User: The target is the octopus protein annotated as P subunit p14-like isoform X2, and the binder is a nanobody.

Target: MKTLKLQRIVVKSPLRNWFLLVKIEFADQNNTIKAASFKSLLLMAVRSLHGEIAASANIFVRKFDEQKLETILMVPHTHLLHLWTSIITVTNLCDKACTLHVLQVSQHLMAIGNSSRQLSYPT

Starting design: QLQLVESGGGLVQAGGSMRLSCAASGSTLEHPMGWHRQAPGKQRELVAAIHRRRTIYDDSVKGRFTISRDNTKNTVYLQMNSLKVEDTAVYYCARLKSSYSPSYYWGQGTQVTVSS

A model of the two together, with the target as the first chain:
Amino acid sequence: MKTLKLQRIVVKSPLRNWFLLVKIEFADQNNTIKAASFKSLLLMAVRSLHGEIAASANIFVRKFDEQKLETILMVPHTHLLHLWTSIITVTNLCDKACTLHVLQVSQHLMAIGNSSRQLSYPT
Amino acid sequence: QLQLVESGGGLVQAGGSMRLSCAASGSTLEHPMGWHRQAPGKQRELVAAIHRRRTIYDDSVKGRFTISRDNTKNTVYLQMNSLKVEDTAVYYCARLKSSYSPSYYWGQGTQVTVSS
């Protein structure tokens, strides 16, 4: 079979990714967490809420600031809402009470962080 | 079968305001609801979403658009202020089908055209 169907086989665009700036707020301000532990626990929350297929999505930690407890997460657009809803259900990390705040959502990594230091989200 | 019906689109001048409505044939309370838009030649993209009184907005509309929900009417709204020409698109209401599916129920879409 030659290339007769190539014009209908659209060159797949790379999956559109979204970037979330997330702040981790522990009830006890002395608590902290490492990037790998955070990612593992976040994926467990996704799995618990949305099942194993959603947990297999390519969720990637692009930046993790352990001092500020801020992270930039990358997720395919198909699973943005699955990630977001899992984030808003988290009440602890390693049995340490916390709240996760989504400070910014963008399709552009370079836009993240320029305005986030001044924002607080109403809850 | 859930049905989503958008209304409120039309033509508006830049700087103007418009409110979109999405009426659902069933409950939306326990499901993420959102507005997406698709400009000509572009892929559909998230504008805003609401779930359990929490909201997120794409950075390009934050501060100008407000998503809200009236649970008694099973209706989701998008208030669009300070409209720009680049907001021109077909706007789609969406609900996530289930927590175990990456699929959405989609409305038919409503055209929003912002003229300069």

How does this design sit?

Reply: With each chain numbered sequentially, the binder's CDR2 residues Ala49, His51, Arg54 and Ile56 cover a target helix bearing Leu81, Trp84, Thr85 and Ile88. CDR3 reaches target Leu81 and His82, while framework Glu45 forms a salt bridge with target Arg16. All structures and effects on binding here are computed, not measured. Each variant is compared with the parent, the best design so far.

User: What happens with A49L, I56T and Y57F together?

Reply: Binder Ala49 touches target Leu81 and Trp84, Ile56 touches target Trp84 and Val105, and Tyr57 grazes that valine. Computed binding goes down sharply, and no reliable pose emerges. Crowding at 49 or added polarity at 56 could be responsible, but the changes cannot be separated.

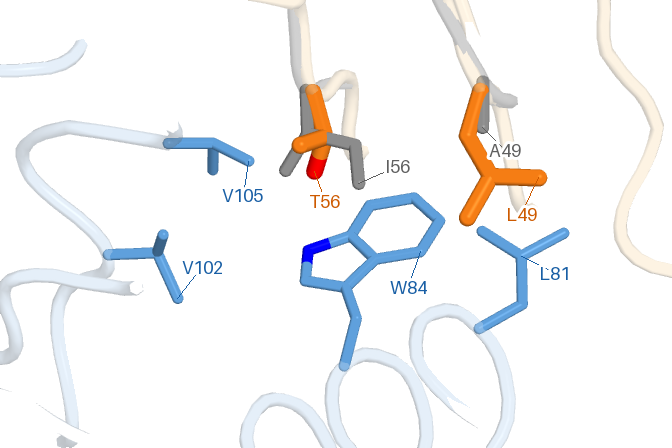
I56T and A49L, with old side chains gray, new ones orange, and target Leu81, Trp84, Val102 and Val105 blue. The close-ups each come from a single predicted structure, whose polar contacts are dashed; the text goes by what most predictions agree on, which may be fewer bonds.

User: What about S99I?

Reply: Ser99 in CDR3 brushes target Leu49 and His50. The variant comes out behind in the prediction. Its placement is uncertain; perhaps a branched, nonpolar side chain suits this loop poorly.

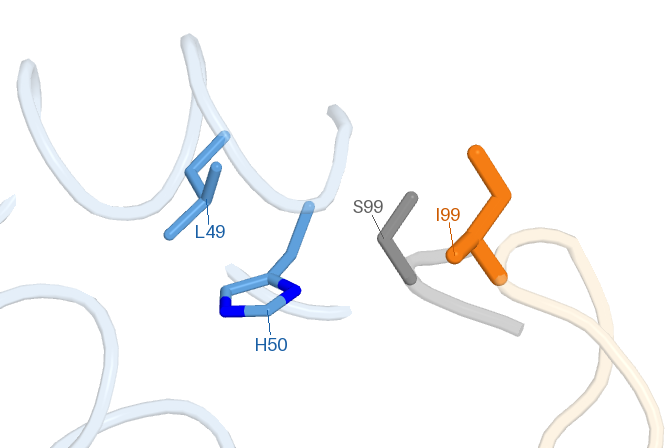
S99I beside target Leu49 and His50.

User: And H51F?

Reply: Binder His51 rests on target Trp84, Thr85 and Ile88. The modelled interaction gets stronger, making this the parent. Phe51 keeps those contacts and adds target Thr89. A larger, nonpolar ring probably matches this mostly hydrophobic helix face better.

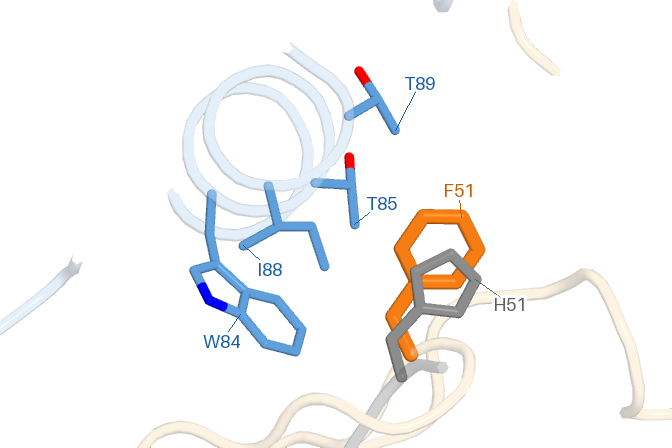
H51F with target Trp84, Thr85, Ile88 and Thr89.

User: How does I56L fare?

Reply: Binder Ile56 lies against target Trp84 and Val105. Computed binding holds about level, so the parent stays. Leucine touches the same pair, suggesting that an equally large hydrophobic side chain can do the job.

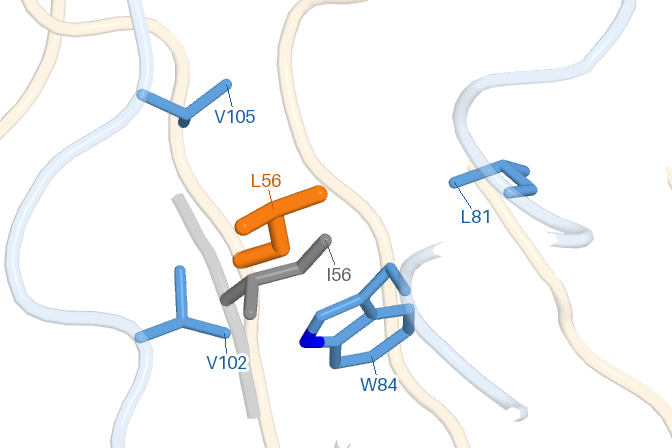
I56L among target Leu81, Trp84, Val102 and Val105.

User: What does P102H do?

Reply: Pro102 in CDR3 contacts target Ile53. The prediction is essentially unchanged, and proline stays. The histidine only skims target Thr78, His79 and His82, while the backbone of binder Ser101 gains a hydrogen bond to that His82. Gains and losses may cancel.

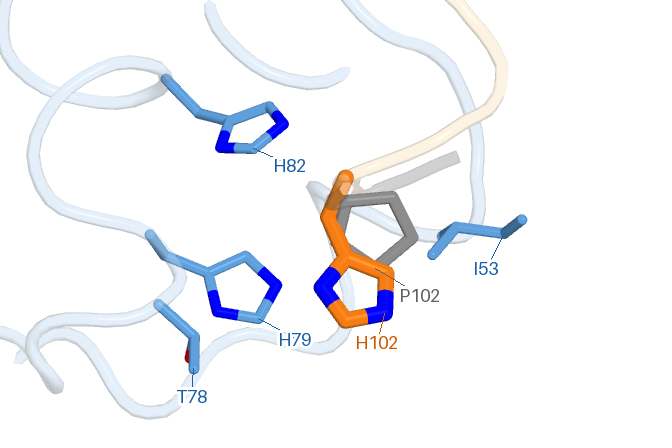
P102H near target Ile53, Thr78, His79 and His82.

User: How about P32S, L96P and S101R?

Reply: Pro32 in CDR1 touches target Thr85, Leu96 in CDR3 touches target Leu81 and His82, and binder Ser101 has no stable partner. This variant comes out ahead in the prediction, and all three changes carry forward. Pro96 keeps both contacts, Ser32 grazes the helix, and Arg101 finds no steady partner. Binder Asp58 and Tyr104 lose their packing against target Trp18 and Leu81, respectively. The contacts don't explain the gain; proline may stiffen CDR3, but this variant isolates no single change.

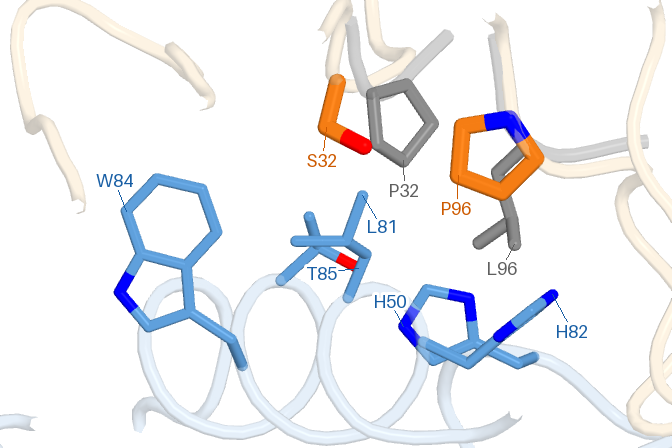
L96P and P32S with target His50, Leu81, His82, Trp84 and Thr85.

User: And K97H, Y100S and P102R?

Reply: In CDR3, Lys97 hydrogen-bonds through its backbone to target His82, Tyr100 covers target Ile53 and Ala54, and Pro102 meets target Thr78 and His79. The modelled interaction is about as strong as before, so none is kept. His97 preserves the backbone bond, while Ser100 and Arg102 make little or no contact, suggesting that the old packing there is dispensable.

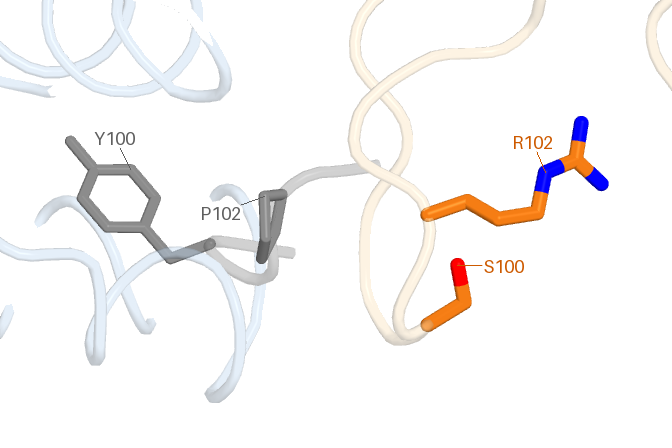
Y100S and P102R in the binder.

User: What if P96L restores the leucine?

Reply: Binder Pro96 sits against target Leu81 and His82. Computed binding drops steeply. The pose shifts, Leu96 meets target Leu49 instead, and the salt bridge to target Arg16 disappears. Proline thus seems important for positioning the loop, at least alongside binder Ser32 and Arg101, since leucine sits on the helix in the earlier parents.

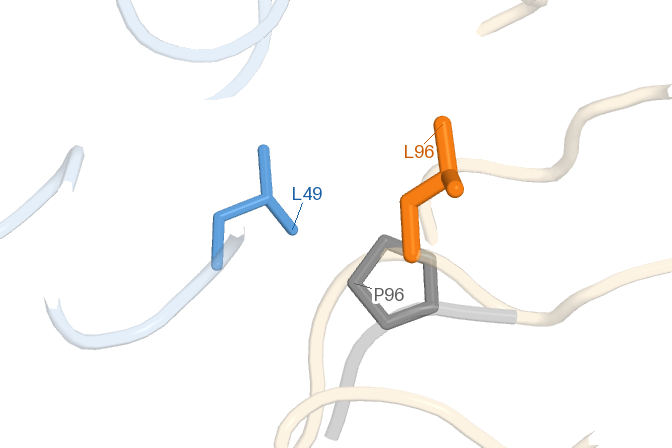
P96L beside target Leu49.

User: What comes of F51Y, S103G and Y104K?

Reply: Binder Phe51 covers target Trp84, Thr85 and Ile88; in CDR3, Ser103 grazes target His82 and Tyr104 hydrogen-bonds to the backbone of target Thr78. The variant falls far behind in the prediction, with no dependable pose. Losing Tyr104 or loosening the loop with glycine might contribute, though the effects are entangled.

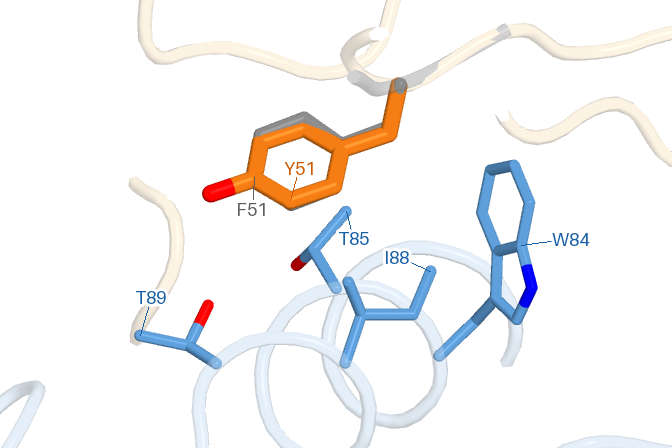
F51Y against target Trp84, Thr85, Ile88 and Thr89.

User: And Y104S alone?

Reply: This replaces the binder tyrosine bonded to the backbone of target Thr78. The modelled interaction gets much weaker. Ser104 makes no lasting contact, probably because its hydroxyl cannot reach as far.

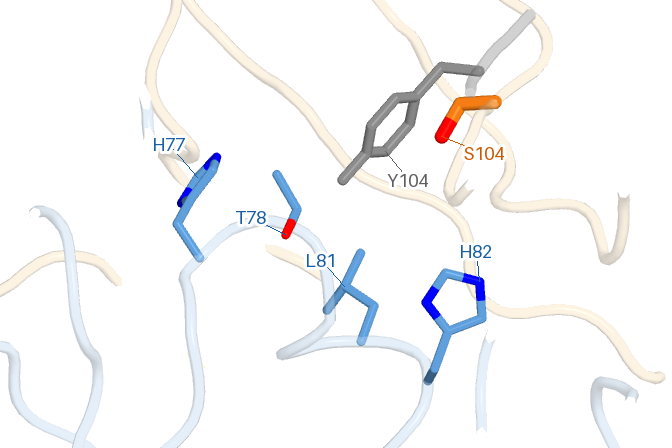
Y104S with target His77, Thr78, Leu81 and His82.

User: How does Y104E compare with the parent?

Reply: The same bond to target Thr78 is at stake. Computed binding goes down a long way. Glu104 merely brushes target His82, and binder Pro102 loses contact with target His79. A longer polar side chain apparently cannot replace tyrosine's rigid ring and hydroxyl either.

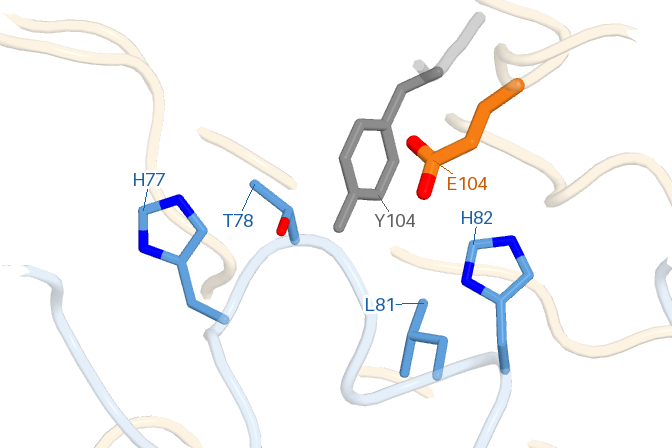
Y104E with target His77, Thr78, Leu81 and His82.

User: What about S32L, D58E and P96G?

Reply: Binder Ser32 grazes the target helix, Asp58 hydrogen-bonds to target Gln107, and Pro96 touches target Leu81 and His82. The prediction puts this variant far behind. It docks differently, with Leu32 on target Leu49, Thr85 and Thr89, Glu58 on target Leu81, and Gly96 hardly engaged. Losing the proline is a plausible cause, given P96L, but the other changes may contribute.

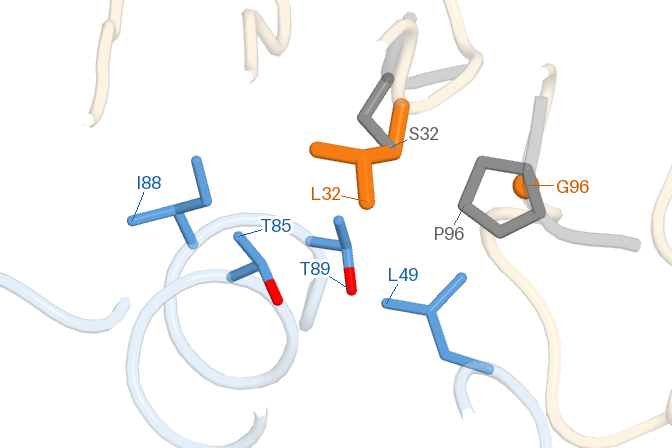
S32L and P96G near target Leu49, Thr85, Ile88 and Thr89.

User: And F51Y with D58S and Y100L?

Reply: Binder Phe51 lies on the helix around target Trp84, Asp58 bonds to target Gln107, and Tyr100 covers target Ile53 and Ala54. Computed binding hardly moves, and the parent stays. Tyr51 keeps the helix contacts and adds target Thr89, Ser58 meets target Trp18, and Leu100 retains target Ile53. The pose shifts, losing the salt bridge but gaining a hydrogen bond from binder His36 to target His77, perhaps in compensation. Tyrosine at 51 seems tolerable in this combination.

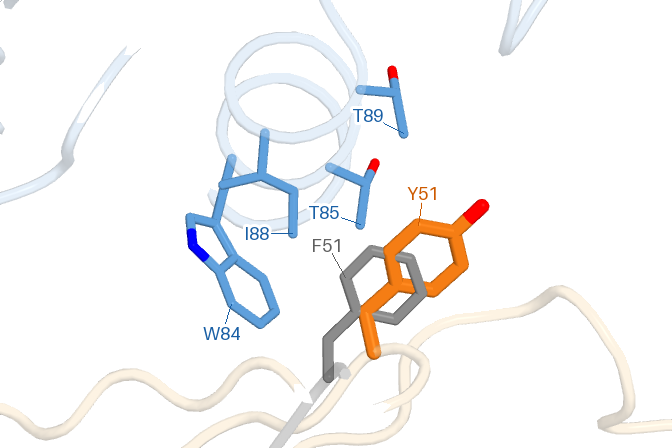
F51Y beside target Trp84, Thr85, Ile88 and Thr89.

User: What does A49F do?

Reply: Binder Ala49 tucks against target Leu81. The modelled interaction gets weaker. The binder adopts another pose, with Phe49 on target Leu49, Thr85, Ile88 and Thr89. The original arrangement probably lacks room for a ring.

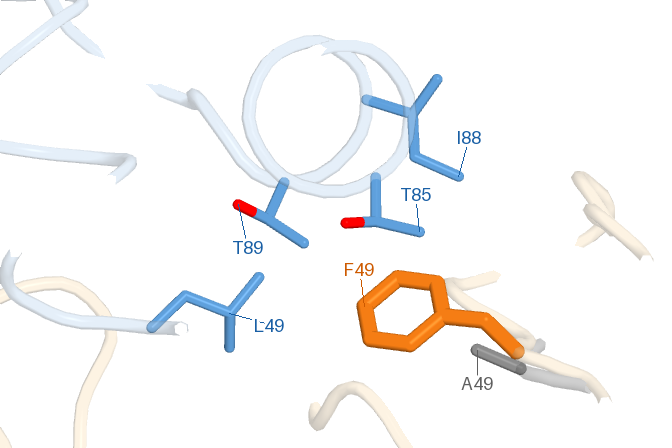
Binder change A49F with target Leu49, Thr85, Ile88 and Thr89.

User: How about P96K?

Reply: Lysine replaces the binder proline resting on target Leu81 and His82. Computed binding falls heavily, and the pose is unresolved. As with leucine, the likely cost is the loss of proline's backbone constraint, here with a charge added.

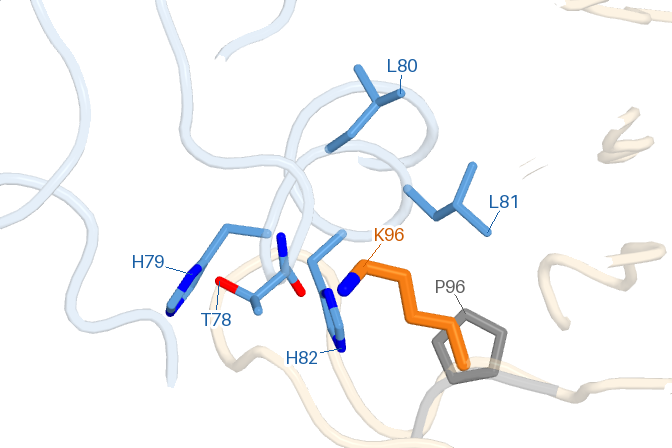
P96K beside target residues Thr78 through His82.

User: And R52N?

Reply: Arg52 in CDR2 only grazes target Ile88 and Thr89. The variant comes out far behind in the prediction. Asn52 still brushes Ile88, but binder Arg54 leaves that residue and bonds to the backbone of target Val102. The direct contacts explain little; Arg52 may help organize its loop.

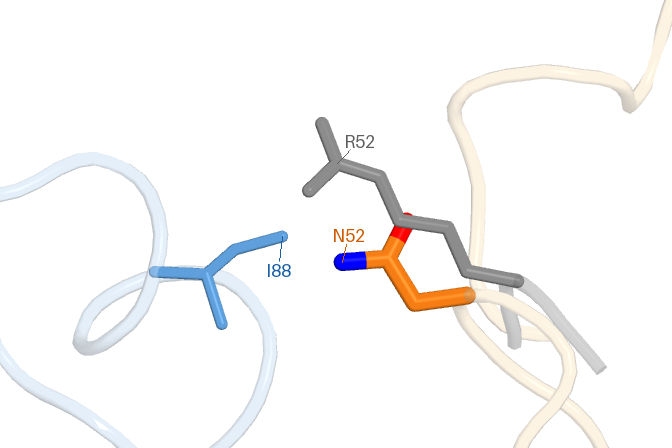
R52N near target Ile88.

User: What happens with I56V?

Reply: In this parent, binder Ile56 nestles among target Trp18, Trp84 and Val105. The modelled interaction weakens greatly, leaving no trustworthy pose. Since leucine is tolerated in an earlier parent, valine may simply be too small to fill the space.

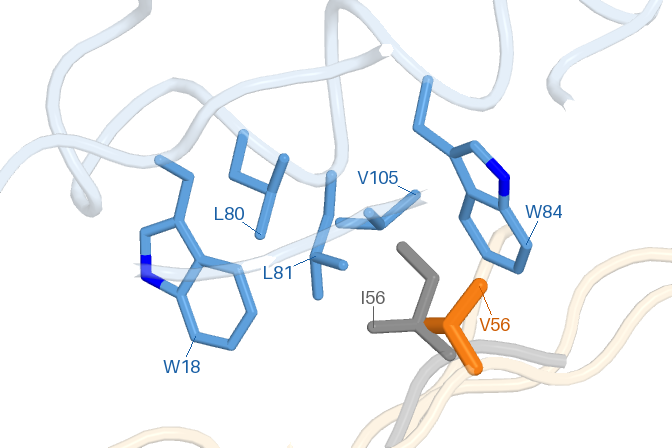
I56V among target Trp18, Leu80, Leu81, Trp84 and Val105.

User: And Y100G?

Reply: Binder Tyr100 lies over target Ile53 and Ala54. Computed binding goes up, and this becomes the parent. Gly100 scarcely touches Ile53, but binder Gln43 gains a hydrogen bond to the backbone of target Pro14, Glu45 gains one to target Gln107, and Asp58 meets target Trp18. Binder Leu46 and Pro102 lose contact with target Leu81 and His79, respectively. Less bulk or more flexibility may let the whole binder settle better.

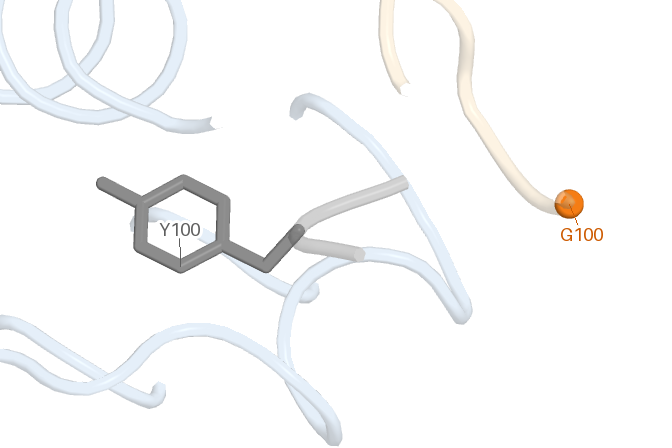
Y100G in the binder.

User: What about I56L, P96E and S99P?

Reply: Binder Ile56 touches target Trp84 and Val105, Pro96 touches target Leu81 and His82, and Ser99 skims target Glu52 and Ile53. This variant lands far behind in the prediction. Leu56 keeps its partners and adds target Val102, but Glu96 only grazes target Thr85 and Pro99 has no stable contact. The pose shifts, breaking the salt bridge and hydrogen bonds to target Ser106 and Gln107. Earlier variants make P96E the main suspect, though S99P could also matter.

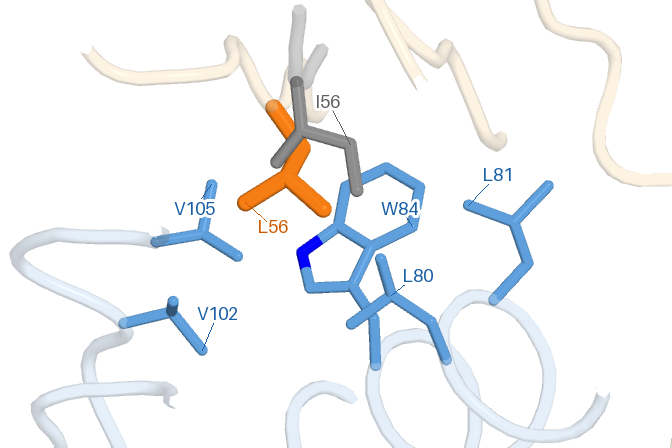
I56L with target Leu80, Leu81, Trp84, Val102 and Val105.

User: Which design is best overall?

Reply: The one carrying P32S, H51F, L96P, Y100G and S101R, which comes out far ahead of the start in the prediction and has a confidently modelled interface.

Its sequence: QLQLVESGGGLVQAGGSMRLSCAASGSTLEHSMGWHRQAPGKQRELVAAIFRRRTIYDDSVKGRFTISRDNTKNTVYLQMNSLKVEDTAVYYCARPKSSGRPSYYWGQGTQVTVSS

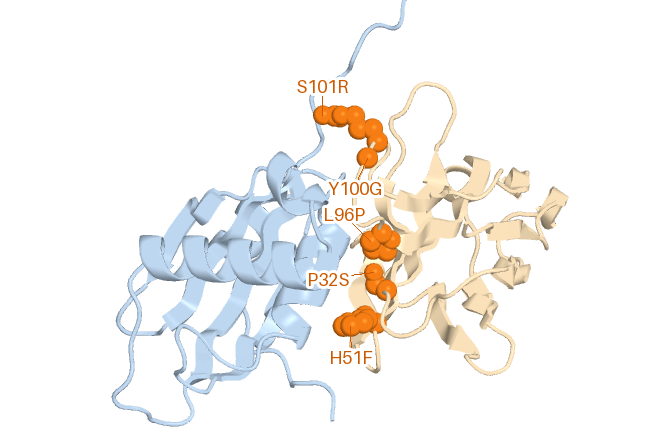
The whole complex, with the target pale blue, the binder pale orange and side chains that differ from the start as orange spheres.

User: What does this target want from a binder?

Reply: The predictions favor closely fitted hydrophobic cover for the target helix from Leu81 to Ile88. In CDR2, that means an aromatic ring at 51, a small residue at 49 and isoleucine or leucine at 56, with Arg52 and Arg54 retained. In CDR3, they favor proline at 96 against target Leu81 and His82, glycine at 100, and tyrosine at 104, which in the best design lies on target Thr78, Leu81 and His82 and hydrogen-bonds to the target backbone. Polar contacts border this core, with binder Glu45, Asp58 and Asp59 engaging target Arg16, Gln107 and Ser106.

They disfavor bulk at binder position 49, a smaller side chain at 56, isoleucine at 99, and the replacements tried for Arg52, Pro96 and Tyr104. Binder positions 97 and 102 appear more forgiving.